The starting design was a nanobody of 118 residues, modelled against a largely helical surface of its target, the UPF0237 protein NCTC13149_01812 from Bacillota.

Target sequence, possibly one domain of the protein: MKAVITIIGKDKPGIVHESTGLLVKYNINIIDITQTILEDFFTMIMIVDISNLGDKFENLINDYDILSKNLSVKIKVMHEDIFNAMHKI

Starting nanobody: QVQLQESGGGLVQPGGSLRLSCAASGSTSNILLIGWYRQVPGKERELVATITRGGFTNFADSARGRFTISRGNAKNTVYLQMNNLKPEDTAVYYCWSILRYDPGGDTWGQGTQVTVSS

Backbone model:
């Protein structure tokens, strides 16, 4: 069971550190990560293993909503079923 | 484990200022995000201000421009400076944090009362 976490916004030091730190709260392993900077825009996609998350998926979303405001970036957390549906379109 | 202890609450006149302190103890290196919520009796707790380990801050609209949040260095202390206080700011203020390795929930202090009235 996986989730896709996307982060987009103005680049600044510490985005990777802060955003990946939340995964440690939930003991979530990163399966794959792609990060790039296009001009001043930071973009990152993480695929994470949520198999042990249980009923905490909404808590994960809420924590990232708070963090996204602190960092002034857009963070979207998607369950793999939603992401897979988007790719088939 | 992390323990949070608030101080600095009290009675203040409208337009006045207060500085709240949150002293964190225990495994404080595990703090990912720390800040302040407040609660008026009969209502849900609402976010006031937060600060990340890296120093990135955020404020609720009701606090923006009047409140500031900062960290003390060696004391593991977070301060909420509240200026131009209004009667609507009357509430119990809670220090709040989320921690590494604690998926089960948030960490809360005991709360400190702030009362803004003549």

Residues are numbered sequentially along each chain, not by an antibody scheme. All structures and outcomes here were computed, and none was confirmed by experiment.

In the starting model, the nanobody's CDR2 loop gathered around the target's E18 and N70, with T50, T52, G54 and F56 supplying hydrogen bonds. From CDR1, L32 rested against the target's G21 and L22, and L33 against its I66, which W96 of CDR3 also touched. The rest of CDR3 ran past the target's V24, K25 and Y26, and the binder's D106 formed a salt bridge with K25. Each new design was made from, and compared with, the best so far, called the template.

The edit G54E in CDR2 was predicted to bind worse. The backbone hydrogen bond from this position to the target's E18 survived, but the new glutamate brought its negative charge up against that of E18. The binder's R53 gained a backbone hydrogen bond to E18, while F56 lost touch with it. Charge repulsion probably outweighed the gain, and the starting design remained the template.

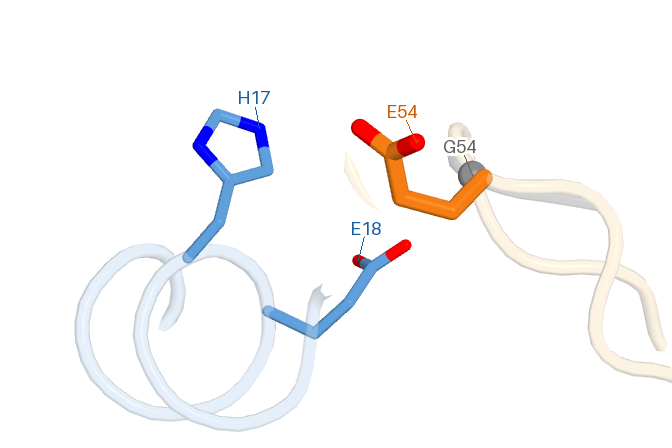
G54E beside the target's H17 and E18, with the old side chain in gray, the new one in orange and target residues in blue. Dashes in these pictures mark polar contacts in a single prediction; the description keeps to bonds found in a majority of the models.

With T50L, the modelled interface deteriorated sharply. The binder's T50 had hydrogen-bonded to the target's N70, and the variant could not be placed reliably on the target. Leucine is larger and has no hydroxyl, so it plausibly removed a polar partner for N70 and crowded the site as well.

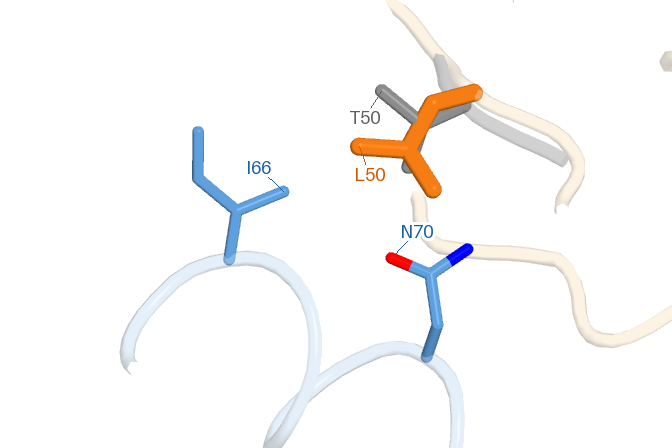
T50L laid onto the template's pose, near the target's I66 and N70.

T52S was inferior by the score. In CDR2, the threonine had made a hydrogen bond to the target's E18 while nestling against E18 and N70. Serine keeps the hydroxyl but lacks the methyl group, and the model no longer settled on a clear binding position. That methyl may have filled space or held the hydroxyl in the right orientation.

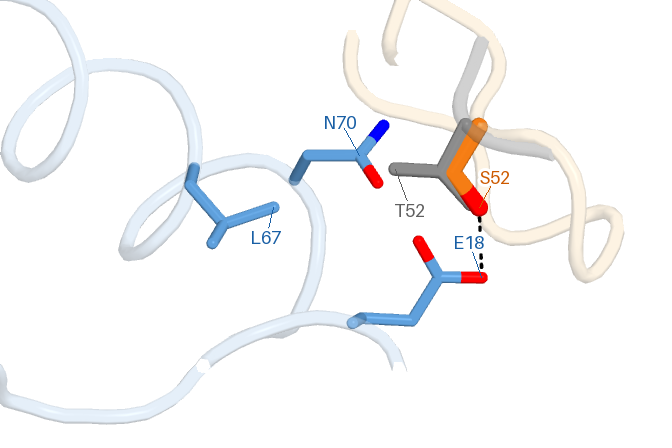
T52S with the target's E18, L67 and N70.

L99F, in CDR3, was predicted to bind better. Both the old leucine and the new phenylalanine only grazed the target's K25, so the contacts did not explain the gain. An effect on the shape of the loop was one possibility. This design became the template.

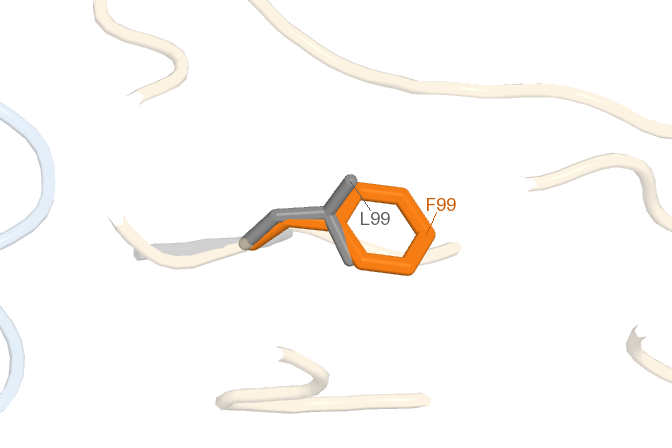
L99F, with no target residue close enough to be drawn.

The combination L32N/F56W/T57A/G104P was far less likely to bind, by the model. No dependable arrangement of the complex emerged. The binder's L32 had offered a nonpolar side chain to the target's G21 and L22, and F56 had lain among its K12, E18, N70 and L71, whereas T57 and G104 were peripheral. A polar asparagine, a bulkier ring or a proline constraining CDR3 could each have been responsible.

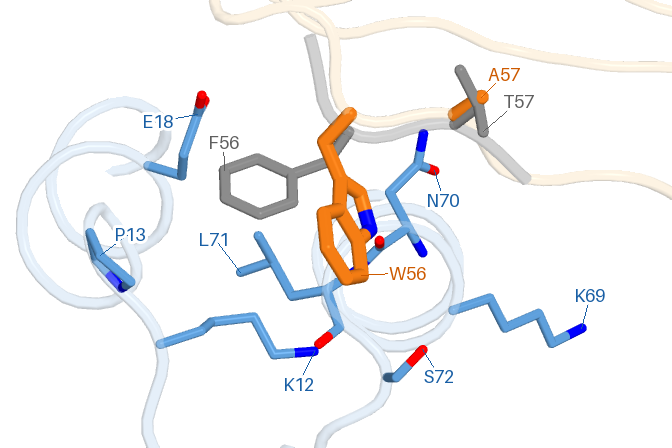
F56W and T57A on the template's pose, with target residues including K12, E18, N70 and L71.

D102E was expected to hurt badly. This CDR3 aspartate had held the target's K25 through a hydrogen bond between their backbones, and the variant's placement was uncertain. Glutamate keeps both the charge and the backbone groups, adding only a methylene, so the contacts offered no evident reason for so large a loss.

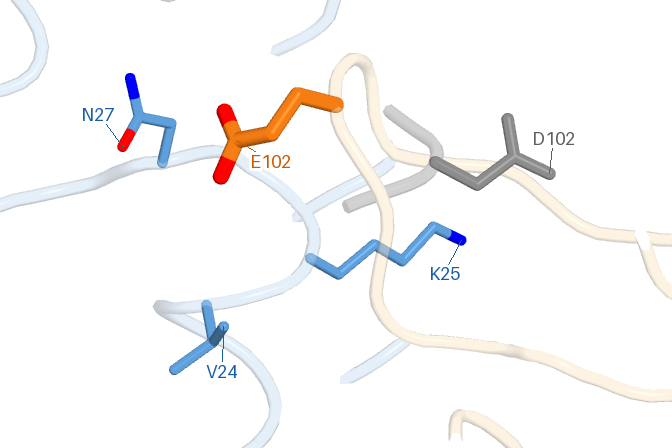
D102E overlaid on the template's pose, near the target's V24, K25 and N27.

For F56H, the prediction was much worse binding. The binder's phenylalanine had spanned the target's K12, E18, N70 and L71, and with histidine the model found no convincing fit. A smaller, more polar ring would be a poorer cover for L71 and the carbon-rich stems of the surrounding side chains.

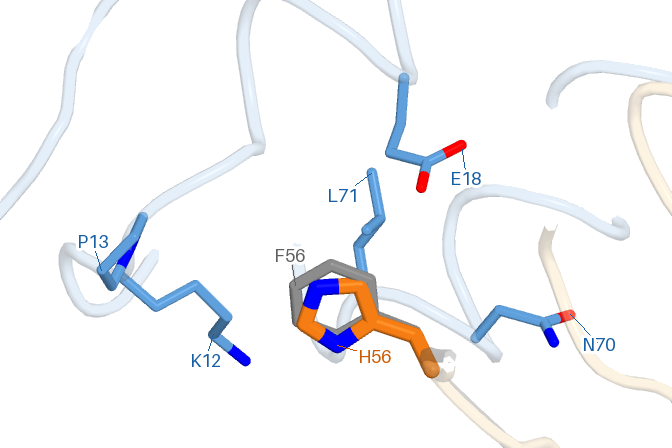
F56H on the template's pose, among the target's K12, P13, E18, N70 and L71.

T50L/N58D/I98F/Y101F proved far inferior by the score. It gave no trustworthy pose, and it included T50L, which had been damaging alone. The other edits put a charge on the binder's contact with the target's K69 and N70, enlarged the side chain beside its K25 and D63, and removed a hydroxyl from the residue lying against its V24. Their separate effects could not be read.

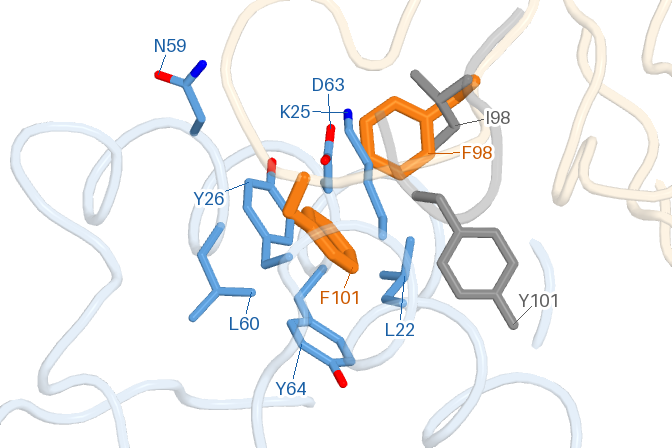
Y101F and I98F laid onto the template's pose, with target residues including L22, K25, Y26 and D63.

Under F56L, the modelled interface deteriorated greatly. Leucine kept this CDR2 position hydrophobic, yet the template's contacts with the target's K12, E18, N70 and L71 gave way to an ill-defined complex. Taken with the histidine result, this suggested that the site needed phenylalanine's breadth and flatness along with its nonpolar character.

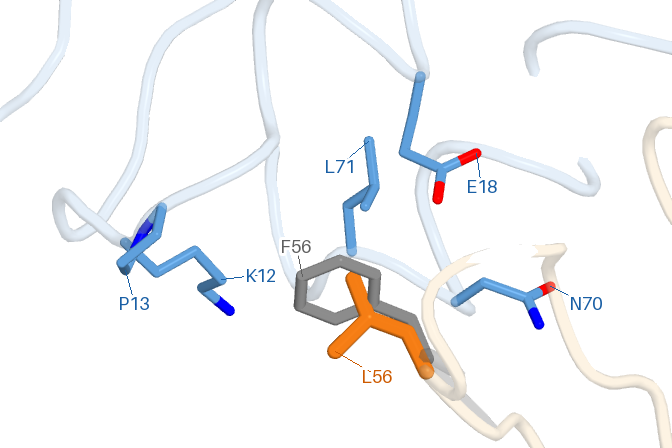
F56L on the template's pose, facing the target's K12, P13, E18, N70 and L71.

G54N/I98L/F99Q/R100Q was predicted to bind far worse. The edits added a side chain to the binder's glycine at the target's E18, moved the branch point of the residue against K25 and D63, replaced the recently adopted phenylalanine, and neutralized the arginine beside V24. With no reliable model of the new contacts, the loss could not be assigned to any one of them.

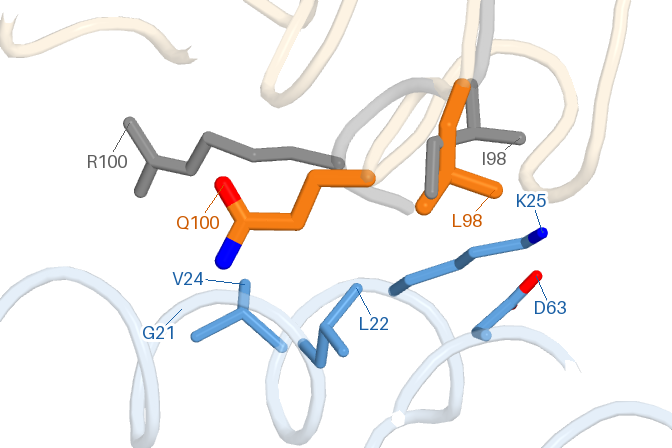
I98L and R100Q overlaid on the template's pose, with target residues including V24, K25 and D63.

By the model, R53K/F99D/D102E/G105Y was much less likely to bind. Its position on the target was left unresolved. The binder's R53 had only skimmed the target's E18, as F99 and G105 had its K25, so these edits had few direct contacts to lose. D102E had already caused a large drop on this template and might have sufficed here.

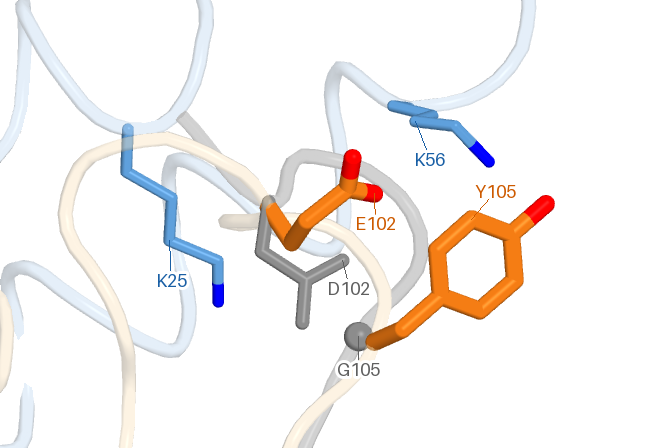
G105Y and D102E on the template's pose, near the target's K25 and K56.

L33V/G54S/D102E/D106K was expected to hurt severely. Valine shortened the CDR1 side chain that reached the target's I66, and serine added bulk near its E18. Lysine at binder position 106 might have relieved a like-charge approach to the target's D63, but could equally have repelled the nearby K25. The complex was too uncertain to tell, and D102E again clouded the comparison.

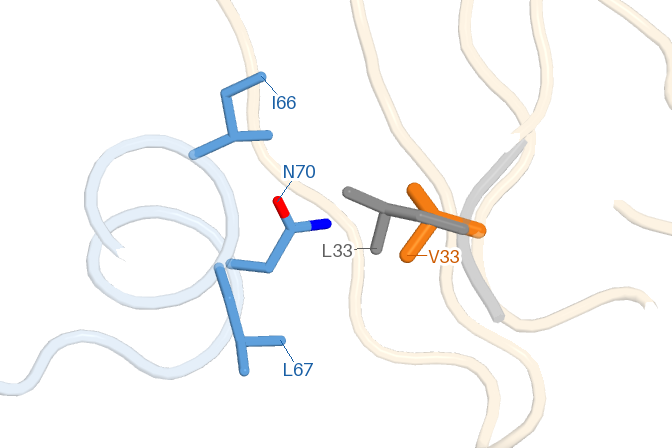
L33V laid onto the template's pose, beside the target's I66, L67 and N70.

The CDR2 edits T50A/F56L/T57F/N58Q made the design far inferior by the score. All of these positions had lain at or near the target's N70, and the variant lacked a well-defined binding mode. Alanine removed the hydroxyl of the binder's T50, while F56L repeated an edit that had been costly alone. Little could therefore be learned about T57F or N58Q.

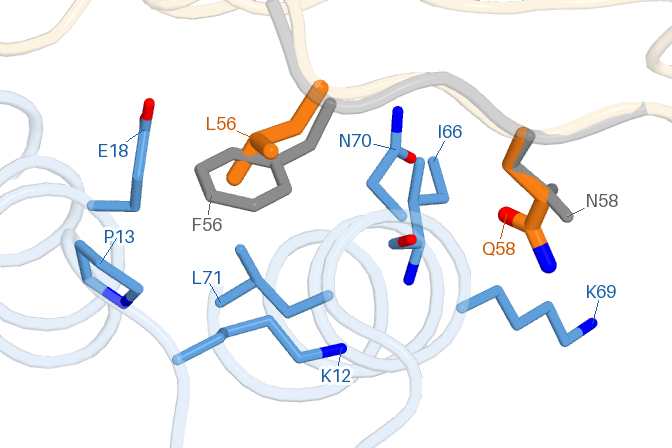
F56L and N58Q on the template's pose, with target residues including E18, K69, N70 and L71.

With R53F/G54S/N58R/D102E, predicted binding was again much worse. The binder's N58 had leaned against the target's K69 and N70, so arginine risked setting a positive charge next to that lysine. The edits at 53 and 54 altered the turn facing the target's E18. These remained conjectures, since the model could not dock the variant convincingly and D102E was also present.

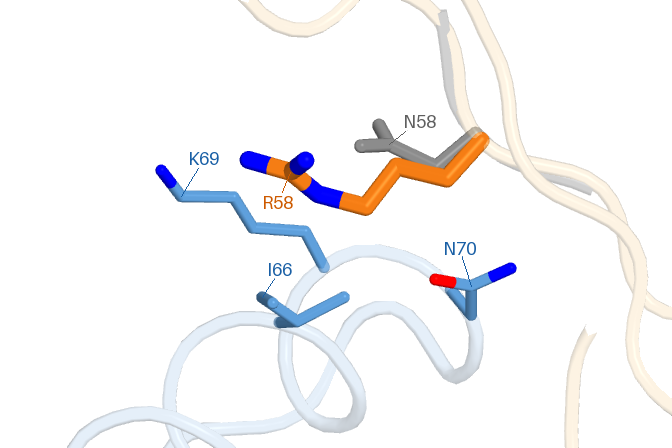
N58R overlaid on the template's pose, near the target's I66, K69 and N70.

With R53S/F99N/R100K/G104N, the modelled interface improved. The binder's S53 formed a hydrogen bond to the target's E18, which arginine had scarcely reached, and N104 formed one to the target's K56, which glycine had only brushed. K100 kept the contact with V24, N99 stayed at the fringe of K25, and the binder's D106 regained its salt bridge to K25.

Short polar side chains seemed well suited to these charged neighbors, although no single edit could be credited. The result also showed that position 99 did not have to be aromatic. All four edits were carried into the new template.

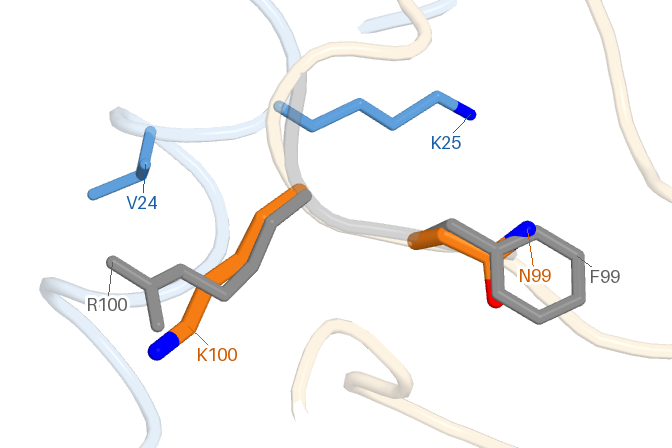
R100K and F99N with the target's V24 and K25.

L33I/F56L/N58D/K100G was far less likely to bind, according to the model. It reshaped the binder's contact with the target's I66, added a charge beside K69 and N70, and stripped away the side chain resting on V24. What replaced those contacts could not be determined with confidence. F56L was an obvious suspect, given its effect alone on the previous template.

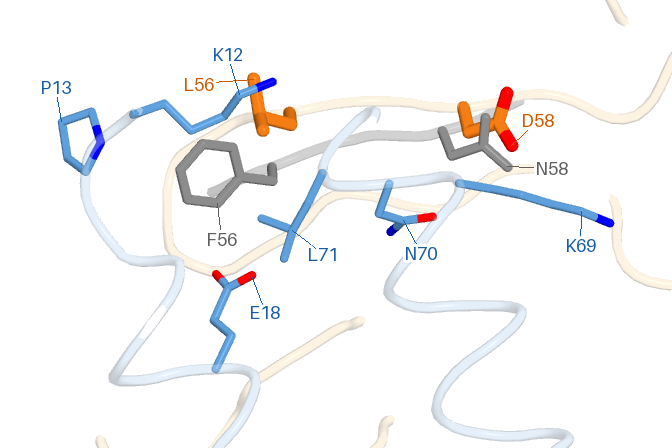
F56L and N58D with target residues including K12, E18, K69, N70 and L71.

P103S left the score about the same. The CDR3 proline had sat against the target's Y26 and K56. Serine kept the Y26 contact, hydrogen-bonded to K56 and made a backbone-to-backbone hydrogen bond with K25. The added bonds may merely have offset the loss of proline's rigidity and nonpolar surface, and the template kept its proline.

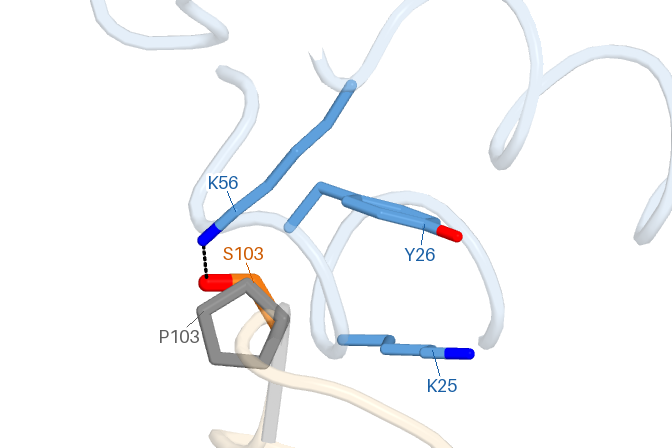
P103S beside the target's K25, Y26 and K56.

D102E, made on the current template, was predicted to bind better. The binder's backbone hydrogen bond to the target's K25 disappeared, and the glutamate made only glancing contact with that residue, so the contacts did not account for the improvement. The same edit had been strongly unfavorable before positions 53, 99, 100 and 104 changed. Its effect thus appeared to depend on the surrounding sequence, perhaps through the conformation of CDR3. It was adopted into the template.

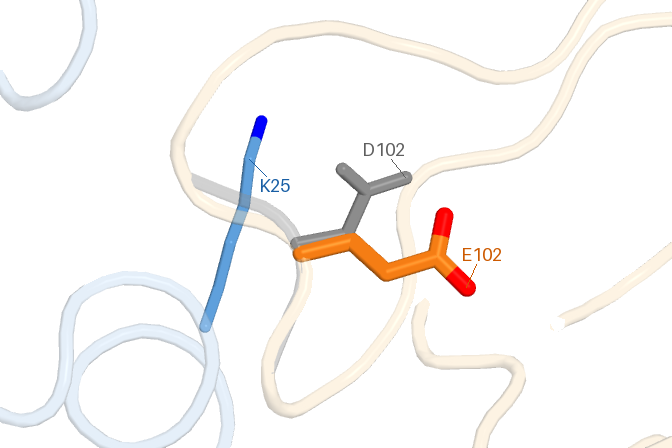
D102E next to the target's K25.

When F56H was made on this template, the modelled interface deteriorated steeply. As before, exchanging the binder's phenylalanine for histidine left no credible pose in place of the contacts with the target's K12, E18, N70 and L71. The gains elsewhere had apparently not reduced the need for a broad nonpolar ring here, and the edit was discarded.

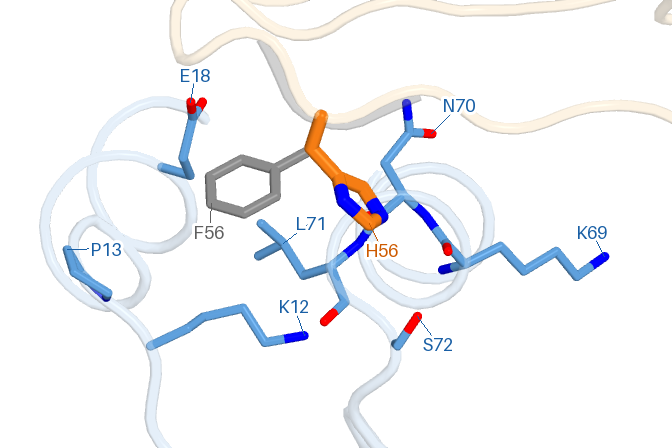
F56H laid onto the template's pose, with target residues including K12, E18, N70 and L71.

The best design overall carried R53S/L99N/R100K/D102E/G104N relative to the start. It was predicted to bind far better than the starting nanobody, and its interface was modelled with confidence.

Final nanobody: QVQLQESGGGLVQPGGSLRLSCAASGSTSNILLIGWYRQVPGKERELVATITSGGFTNFADSARGRFTISRGNAKNTVYLQMNNLKPEDTAVYYCWSINKYEPNGDTWGQGTQVTVSS

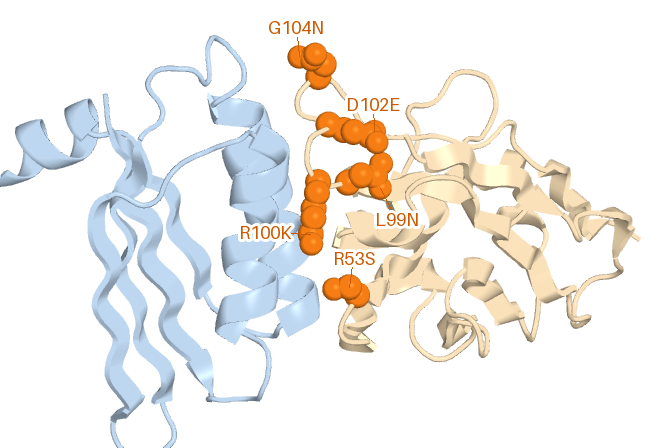
The whole final complex, with the target in pale blue, the binder in pale orange and the side chains that differ from the start as orange spheres.

For this target, the predictions favored a closely fitted CDR2 around E18 and N70. The binder did best with threonine at 50 and 52 to supply hydrogen bonds, glycine at 54, and phenylalanine at 56 to cover the patch running from the target's K12 to L71. The binder's L32, L33, W96 and I98 provided nonpolar contacts across the target's helices, while N58 met the target's K69 and N70 and Y101 met its V24, though none of these was edited alone.

Around that core, the predictions favored a combination with short polar side chains at binder positions 53 and 104, reaching the target's E18 and K56, along with lysine at 100 and a retained D106 paired with the target's K25. Position 99 accepted quite different residues, 103 accepted proline or serine, and glutamate at 102 helped only once the four-edit combination was in place. The changes to avoid, by the model, were a negative charge at binder position 54 beside the target's E18, a bulky nonpolar side chain at 50, loss of the methyl at 52, and a smaller or more polar replacement for F56.